# Shaping a nanobody against a bacterial antitoxin

The target was a bacterial protein described as an antitoxin, possibly one domain of a longer chain. The site was a largely helical surface with an adjoining loop, where leucines lay among charged and polar side chains.

Target sequence: MVNTTKELSGYRLSKAEQDLLAAKLLFDNNHYAQSLNRSYYAIFHAVRSLLAFDKFDSKKHSGIISYFINNYVKSGMIDEKYSQMLTKAQRLRLDSDYDDLYVADKETAKKQLDDAKEFISVIESFIKQNKS

The binder was a nanobody of 122 residues, with three variable loops (CDR1, CDR2 and CDR3) on a supporting framework.

Starting sequence: QVQLAESGGGLVQAGGSLRLSCAASGRTSRLTGMGWFRQAPGKERDFVAGIDLINGGIYYADSVKGRFTITRDNYKNTLYLQMDSLKPEDTAVYYCKGLVKGSSIVEVDDVWGQGTLVTVSS

Co-folded model of the target and the binder:
Amino acid sequence: MVNTTKELSGYRLSKAEQDLLAAKLLFDNNHYAQSLNRSYYAIFHAVRSLLAFDKFDSKKHSGIISYFINNYVKSGMIDEKYSQMLTKAQRLRLDSDYDDLYVADKETAKKQLDDAKEFISVIESFIKQNKS
Amino acid sequence: QVQLAESGGGLVQAGGSLRLSCAASGRTSRLTGMGWFRQAPGKERDFVAGIDLINGGIYYADSVKGRFTITRDNYKNTLYLQMDSLKPEDTAVYYCKGLVKGSSIVEVDDVWGQGTLVTVSS
Repeated sequence: MVNTTKELSGYRLSKAEQDLLAAKLLFDNNHYAQSLNRSYYAIFHAVRSLLAFDKFDSKKHSGIISYFINNYVKSGMIDEKYSQMLTKAQRLRLDSDYDDLYVADKETAKKQLDDAKEFISVIESFIKQNKS
Repeated sequence: QVQLAESGGGLVQAGGSLRLSCAASGRTSRLTGMGWFRQAPGKERDFVAGIDLINGGIYYADSVKGRFTITRDNYKNTLYLQMDSLKPEDTAVYYCKGLVKGSSIVEVDDVWGQGTLVTVSS
């Protein structure tokens, strides 16, 4: 189980990396709504890579987000800034997927891409320092 | 690390065709995306067409859809841009761009070629 948990975490982190590369490509190609979507999933899979060590999973995004906030952010192990990044990314993804009047712009997509980079870096560092 | 070299630019009359090439060399296994951008005098560099080298997704700017076609030759590490039905507004320096995966999980660098001039006369 320990080797399986570490392997699952690594797999999820590689999915976060793949989503980040896709977000960058979509951003450079002026596909800002799709870039926002990939930036959210980059962040989401980074969260799931951490939660593999808790053996926690959920079919609902809200379950994953709530567990991360309650167990890592509210505890003080990860700065509250990253709770705000995660929830903002989810809101923007939902707006871009389901709001016919939402128009994604370059500035918002760029900010979310940069946030996804920072978020993944913080999660990877946290895992290295705290989850052998 | 990765170098990009464009070729195939030149002078062509409106309605004509041109094929640009971008040869990638060096550590090309780190390339995850490639694309074409163009810069008209006094303007910003604009996206033209691109390809995701991992999943094969291909993207075009609205202004070139149906006229330009991007293809690649994986054996030669070469990206092509077939430009048909050329218009004077397509006149620009065309740049090849590569997305290169760095050493960290979040590091992705842009690599640019030197550009090739395309002039479309009326």

All structures and binding effects described here came from computation, and none was measured. Residues were numbered sequentially along each chain, without an antibody numbering scheme. Each mutant was made from, and compared with, the best nanobody so far, called the template.

## The three loops and their bases

The first mutant combined p.Tyr59Leu in CDR2 with p.Ile105Tyr in CDR3, removing an aromatic ring from one loop and adding one to another. The starting nanobody could not be placed reliably on the target, so none of its residues had known partners. The pair was predicted to bind more weakly. Its placement was also uncertain, and the comparison could not divide the blame.

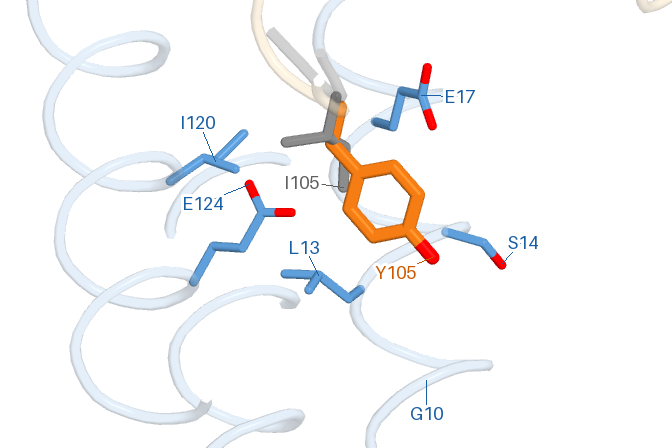
The nanobody's p.Ile105Tyr near target Leu13, Glu17, Ile120 and Glu124, with the old side chain gray, the new one orange and target residues blue. Each close-up shows one of several predicted models, with close polar atoms joined by dashes; the text counts only contacts that most of the models share.

Next, p.Tyr59Leu was made alone, exchanging a flat ring and its hydroxyl for a branched aliphatic group. This was expected to hurt. No dependable contacts emerged, but the result suggested that hydrophobicity alone could not replace what tyrosine offered.

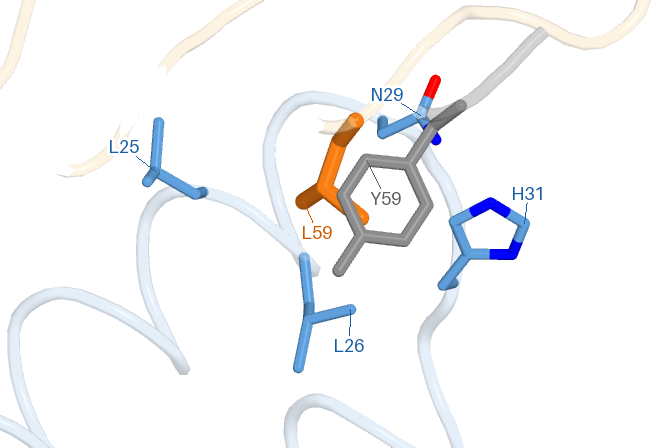
The p.Tyr59Leu mutation beside target Leu25, Leu26, Asn29 and His31.

In CDR1, p.Thr32Leu replaced a small polar side chain with a longer, nonpolar one. Weaker binding was predicted, and the modelled complex was too uncertain to show why.

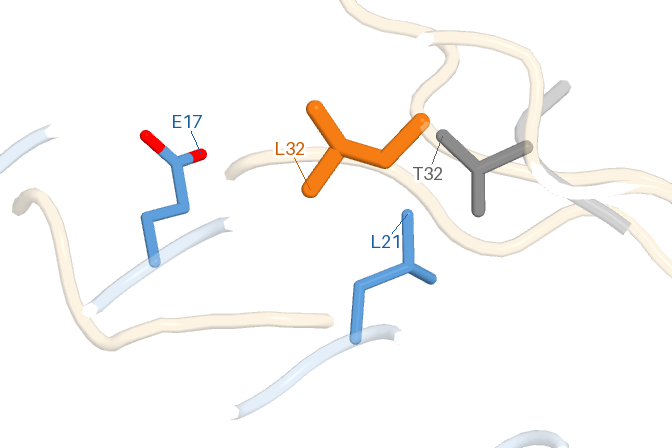
The p.Thr32Leu mutation with target Glu17 and Leu21.

At the base of CDR3, p.Lys97Ser traded a long, positively charged side chain for a short, neutral one. The mutant was predicted to bind more weakly. Lost charge or reach may have mattered, although no reliable structure supported either explanation at this stage.

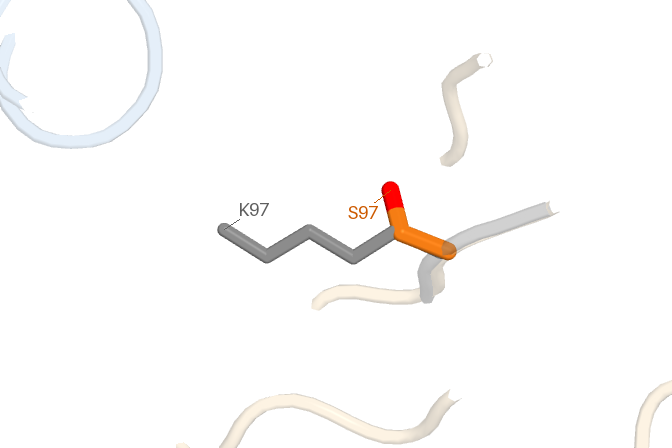
The p.Lys97Ser mutation, with the template laid onto the mutant's pose and no target residue near enough to draw.

The mutation p.Thr32Val kept threonine's branched shape in CDR1 while replacing its hydroxyl with a methyl group. It was expected to make little difference, and the template was retained. The binding orientation remained unsettled, but the hydroxyl appeared dispensable in this background.

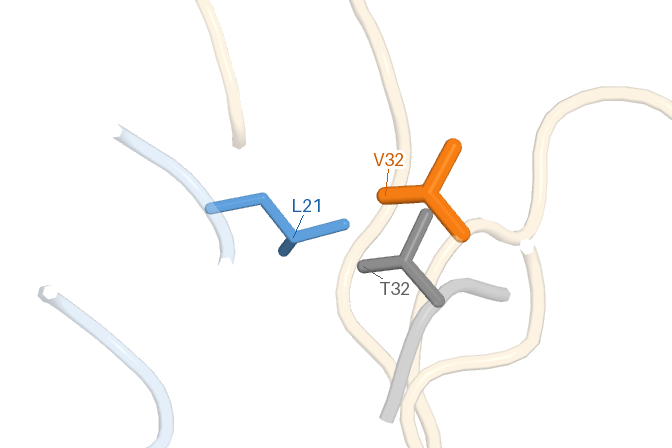
The p.Thr32Val mutation next to target Leu21.

Two hydrophobic neighbours in CDR3 were then changed together: p.Ile105Arg introduced a positive charge, and p.Val106Thr a hydroxyl. The combination was expected to hurt. This stretch may have needed nonpolar surface, though there were no trustworthy contacts and neither mutation was tested alone.

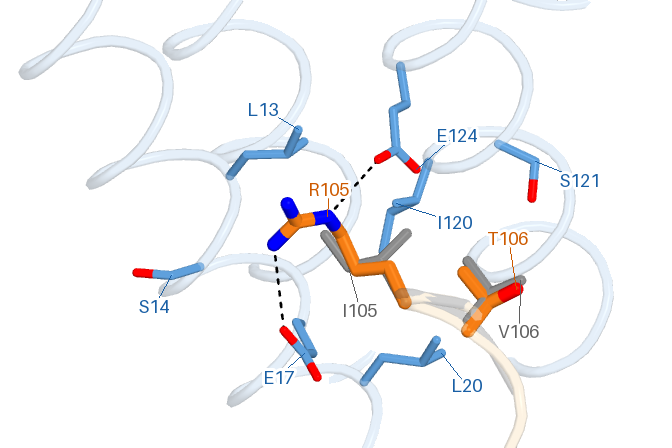
The p.Ile105Arg and p.Val106Thr mutations among target Leu13, Glu17, Leu20, Ile120 and Glu124.

In CDR2, p.Ile54Leu moved a side-chain branch, while p.Tyr59Trp enlarged an aromatic ring. This double mutant was predicted to bind about as tightly as the template and was not adopted. Its position on the target was unresolved. Set beside the leucine result, it hinted that nanobody position 59 preferred an aromatic residue, although the two mutations could have offset each other.

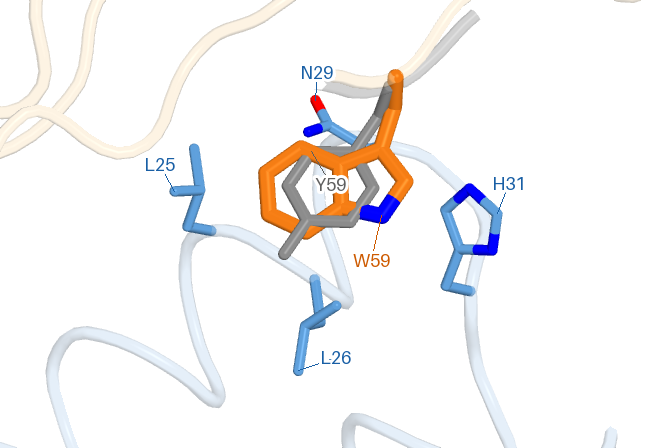
The p.Tyr59Trp mutation beside target Leu25, Leu26, Asn29 and His31.

At the start of CDR2, p.Gly50His put an imidazole ring where there had been no side chain. The prediction was for weaker binding. Crowding at the loop's base was a possible cause, but the model was too uncertain to establish it.

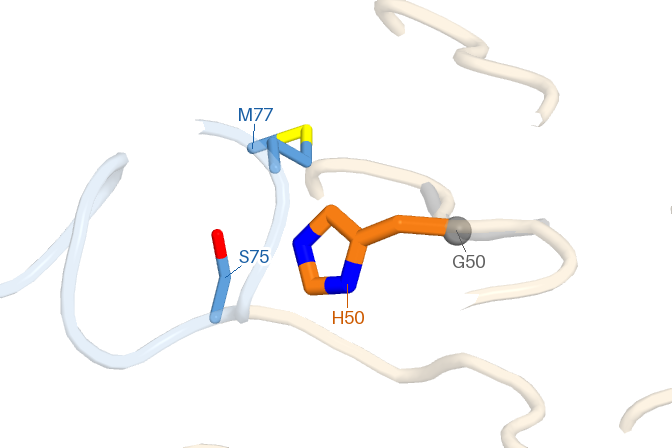
The p.Gly50His mutation near target Ser75 and Met77, with the template laid onto the mutant's pose.

Nearby, p.Asp52Ala removed a carboxylate, along with its negative charge and ability to accept hydrogen bonds. That removal was expected to hurt. Neither version had a settled position on the target, so contacts offered no explanation.

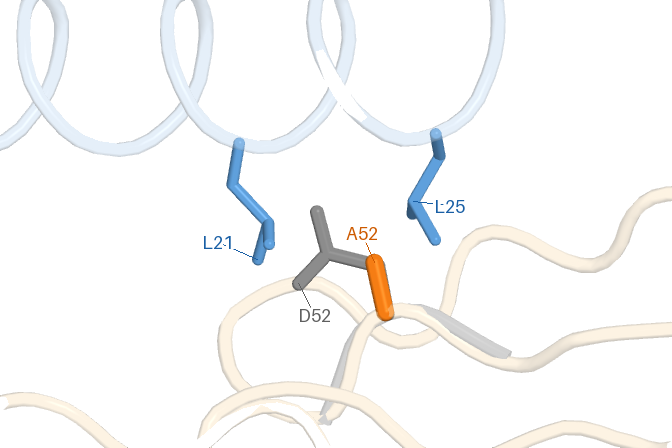
The p.Asp52Ala mutation near target Leu21 and Leu25, with the template superimposed on the mutant's pose.

Within CDR3, p.Lys101Tyr replaced a flexible, positively charged side chain with a neutral aromatic one. The mutant was predicted to bind more weakly, again without a reliable placement. The charge may have been useful, and the starting sequence remained the template.

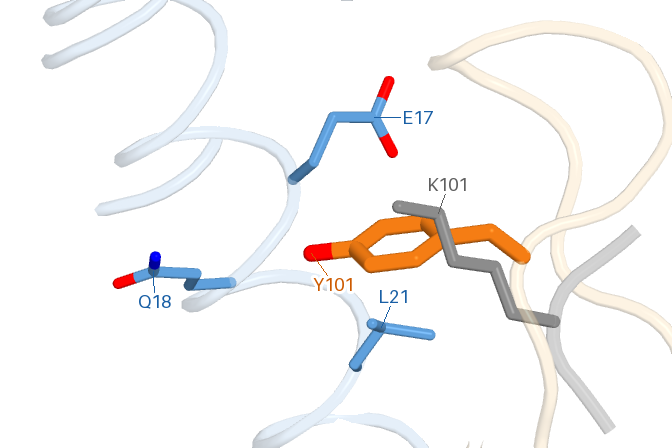
The p.Lys101Tyr mutation with target Glu17, Gln18 and Leu21.

## CDR1 and the target's helical face

The next mutant paired p.Thr32Ser, which removed a methyl group in CDR1, with p.Ser104Gly, which removed a side chain in CDR3. Neither original residue had assignable contacts. Far tighter binding was predicted, and both mutations entered the template.

The nanobody now had a well-defined position, with its Ser32 resting against target Leu21. Its Gly104 made no consistent contact with the target. Glycine permits backbone angles that other residues disfavor, so it may have let CDR3 settle against the surface. However, neither mutation was isolated, and the credit belonged to the pair.

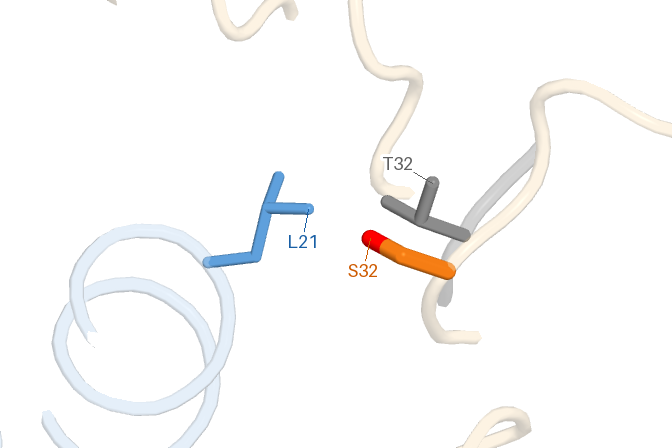
The p.Thr32Ser mutation next to target Leu21.

On this template, p.Ser32Tyr placed a large ring where serine had touched only target Leu21. It was expected to help greatly and was carried forward. The nanobody's Tyr32 lay against both Leu21 and Leu25 of the target, about one helical turn apart. A broad ring probably covered these nonpolar side chains better than serine could. Bulk alone seemed an insufficient explanation, since leucine at this position had been unfavorable, albeit in the starting background.

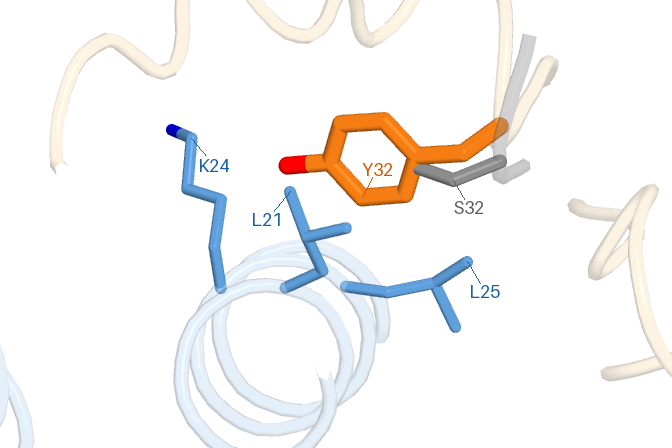
The p.Ser32Tyr mutation with target Leu21, Lys24 and Leu25.

## CDR3 along the helices

The mutation p.Leu99Tyr enlarged a CDR3 residue that sat against target Lys24, Leu25 and Asp28. This mutant was predicted to bind far more weakly. Tyrosine kept those partners, reached target Leu21 and formed a hydrogen bond to target Asp28. Elsewhere, however, the nanobody's Tyr32 lost target Leu25, and its Lys101 lost target Leu21. The ring may have crowded an already occupied patch, disturbing its neighbours at a cost the new hydrogen bond could not repay.

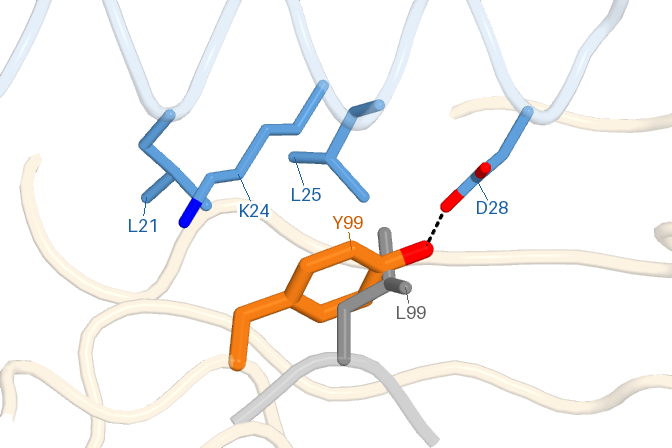
The p.Leu99Tyr mutation among target Leu21, Lys24, Leu25 and Asp28.

Another mutant combined p.Tyr32Thr with p.Ile105Asp. In the template, Tyr32 covered target Leu21 and Leu25, while Ile105 nestled among target Leu13, Glu17, Ile120 and Glu124. Together the mutations were expected to hurt greatly, and the nanobody could no longer be placed with confidence. Aspartate would have brought a negative charge between two glutamates while removing hydrophobic surface, and threonine lacked the reach of the ring. Either change, or both, could have caused the decline.

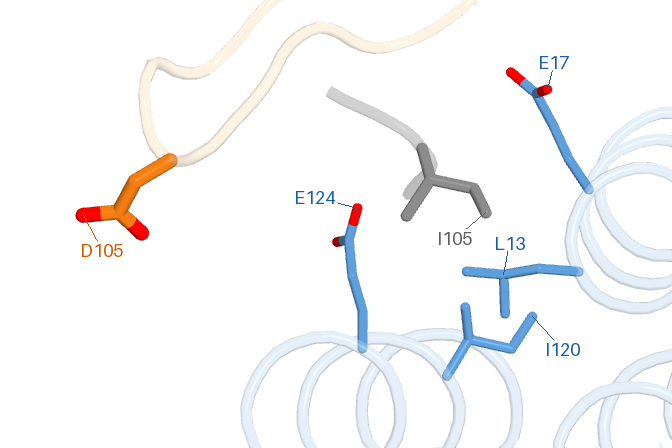
The p.Ile105Asp mutation near target Leu13, Glu17, Ile120 and Glu124, with the mutant laid onto the template's pose.

With p.Lys101Gln, a neutral amide replaced a lysine that leaned on target Leu21. Binding was predicted to be weaker, so lysine stayed. Glutamine preserved that contact and formed a hydrogen bond to target Glu17. The nanobody's Tyr32 also gained a hydrogen bond to the backbone of target Leu21, and its Val108 reached target Lys24.

These added contacts did not explain the outcome. Both replacements at nanobody position 101, tyrosine and glutamine, removed a positive charge, which suggested that attraction to the nearby target Glu17 mattered.

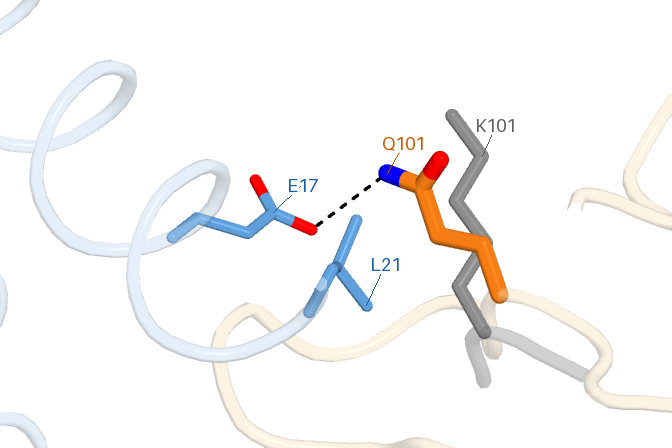
The p.Lys101Gln mutation beside target Glu17 and Leu21.

Further along CDR3, p.Val108Leu lengthened a hydrophobic side chain whose only target partner had been Leu21. The mutant was predicted to bind more tightly and became the template. Its Leu108 spanned target Leu20, Leu21 and Lys24, and its Ile54 now met target Leu21. Meanwhile, the nanobody's Tyr32, Asp52 and Tyr59 all lost contact with target Leu25. The longer side chain probably filled the space along the helix well enough to outweigh those losses.

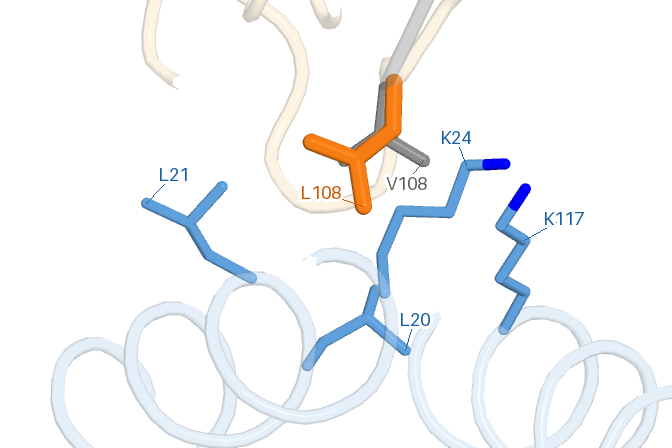
The p.Val108Leu mutation among target Leu20, Leu21, Lys24 and Lys117.

## The whole interface

This last template was the best design overall, differing from the start by p.Thr32Tyr, p.Ser104Gly and p.Val108Leu. It was predicted to bind far more tightly than the starting nanobody, through a confidently modelled interface.

Final sequence: QVQLAESGGGLVQAGGSLRLSCAASGRTSRLYGMGWFRQAPGKERDFVAGIDLINGGIYYADSVKGRFTITRDNYKNTLYLQMDSLKPEDTAVYYCKGLVKGSGIVELDDVWGQGTLVTVSS

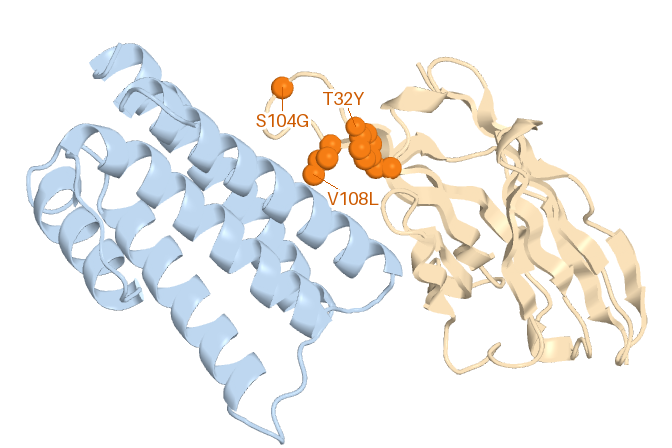
The final complex, with the target pale blue, the nanobody pale orange and side chains that differ from the start shown as orange spheres.

The predictions favored a binder that laid aliphatic CDR3 side chains across the target's helices. The nanobody's Leu99 met target Lys24 and Leu25, and its Leu108 covered target Leu20, Leu21 and Lys24. Its Ile105 and Val106 extended this surface toward target Leu13 and Ile120. Aromatic residues lay alongside: nanobody Tyr32 touched target Leu21, while framework Phe47 and CDR2 Tyr59 met the target's Asn29 to His31 stretch. Glycine at nanobody position 104 was favored only as part of a pair, and Phe47 was never varied.

Complementary charges bordered this packing. In the final model, nanobody Lys97, Lys101 and Asp110 formed salt bridges with target Asp28, Glu17 and Lys24, respectively. The match was imperfect, since nanobody Lys97 also lay near target Lys24, and nanobody Asp110 near target Asp28.

For the binder, the predictions therefore favored tyrosine at 32, an aromatic residue at 59, lysines at 97 and 101, leucines at 99 and 108, and keeping Gly50 and Asp52. They argued against tyrosine at 99, neutral replacements for either lysine and, on the evidence of paired mutations only, charged or polar side chains at 105 and 106.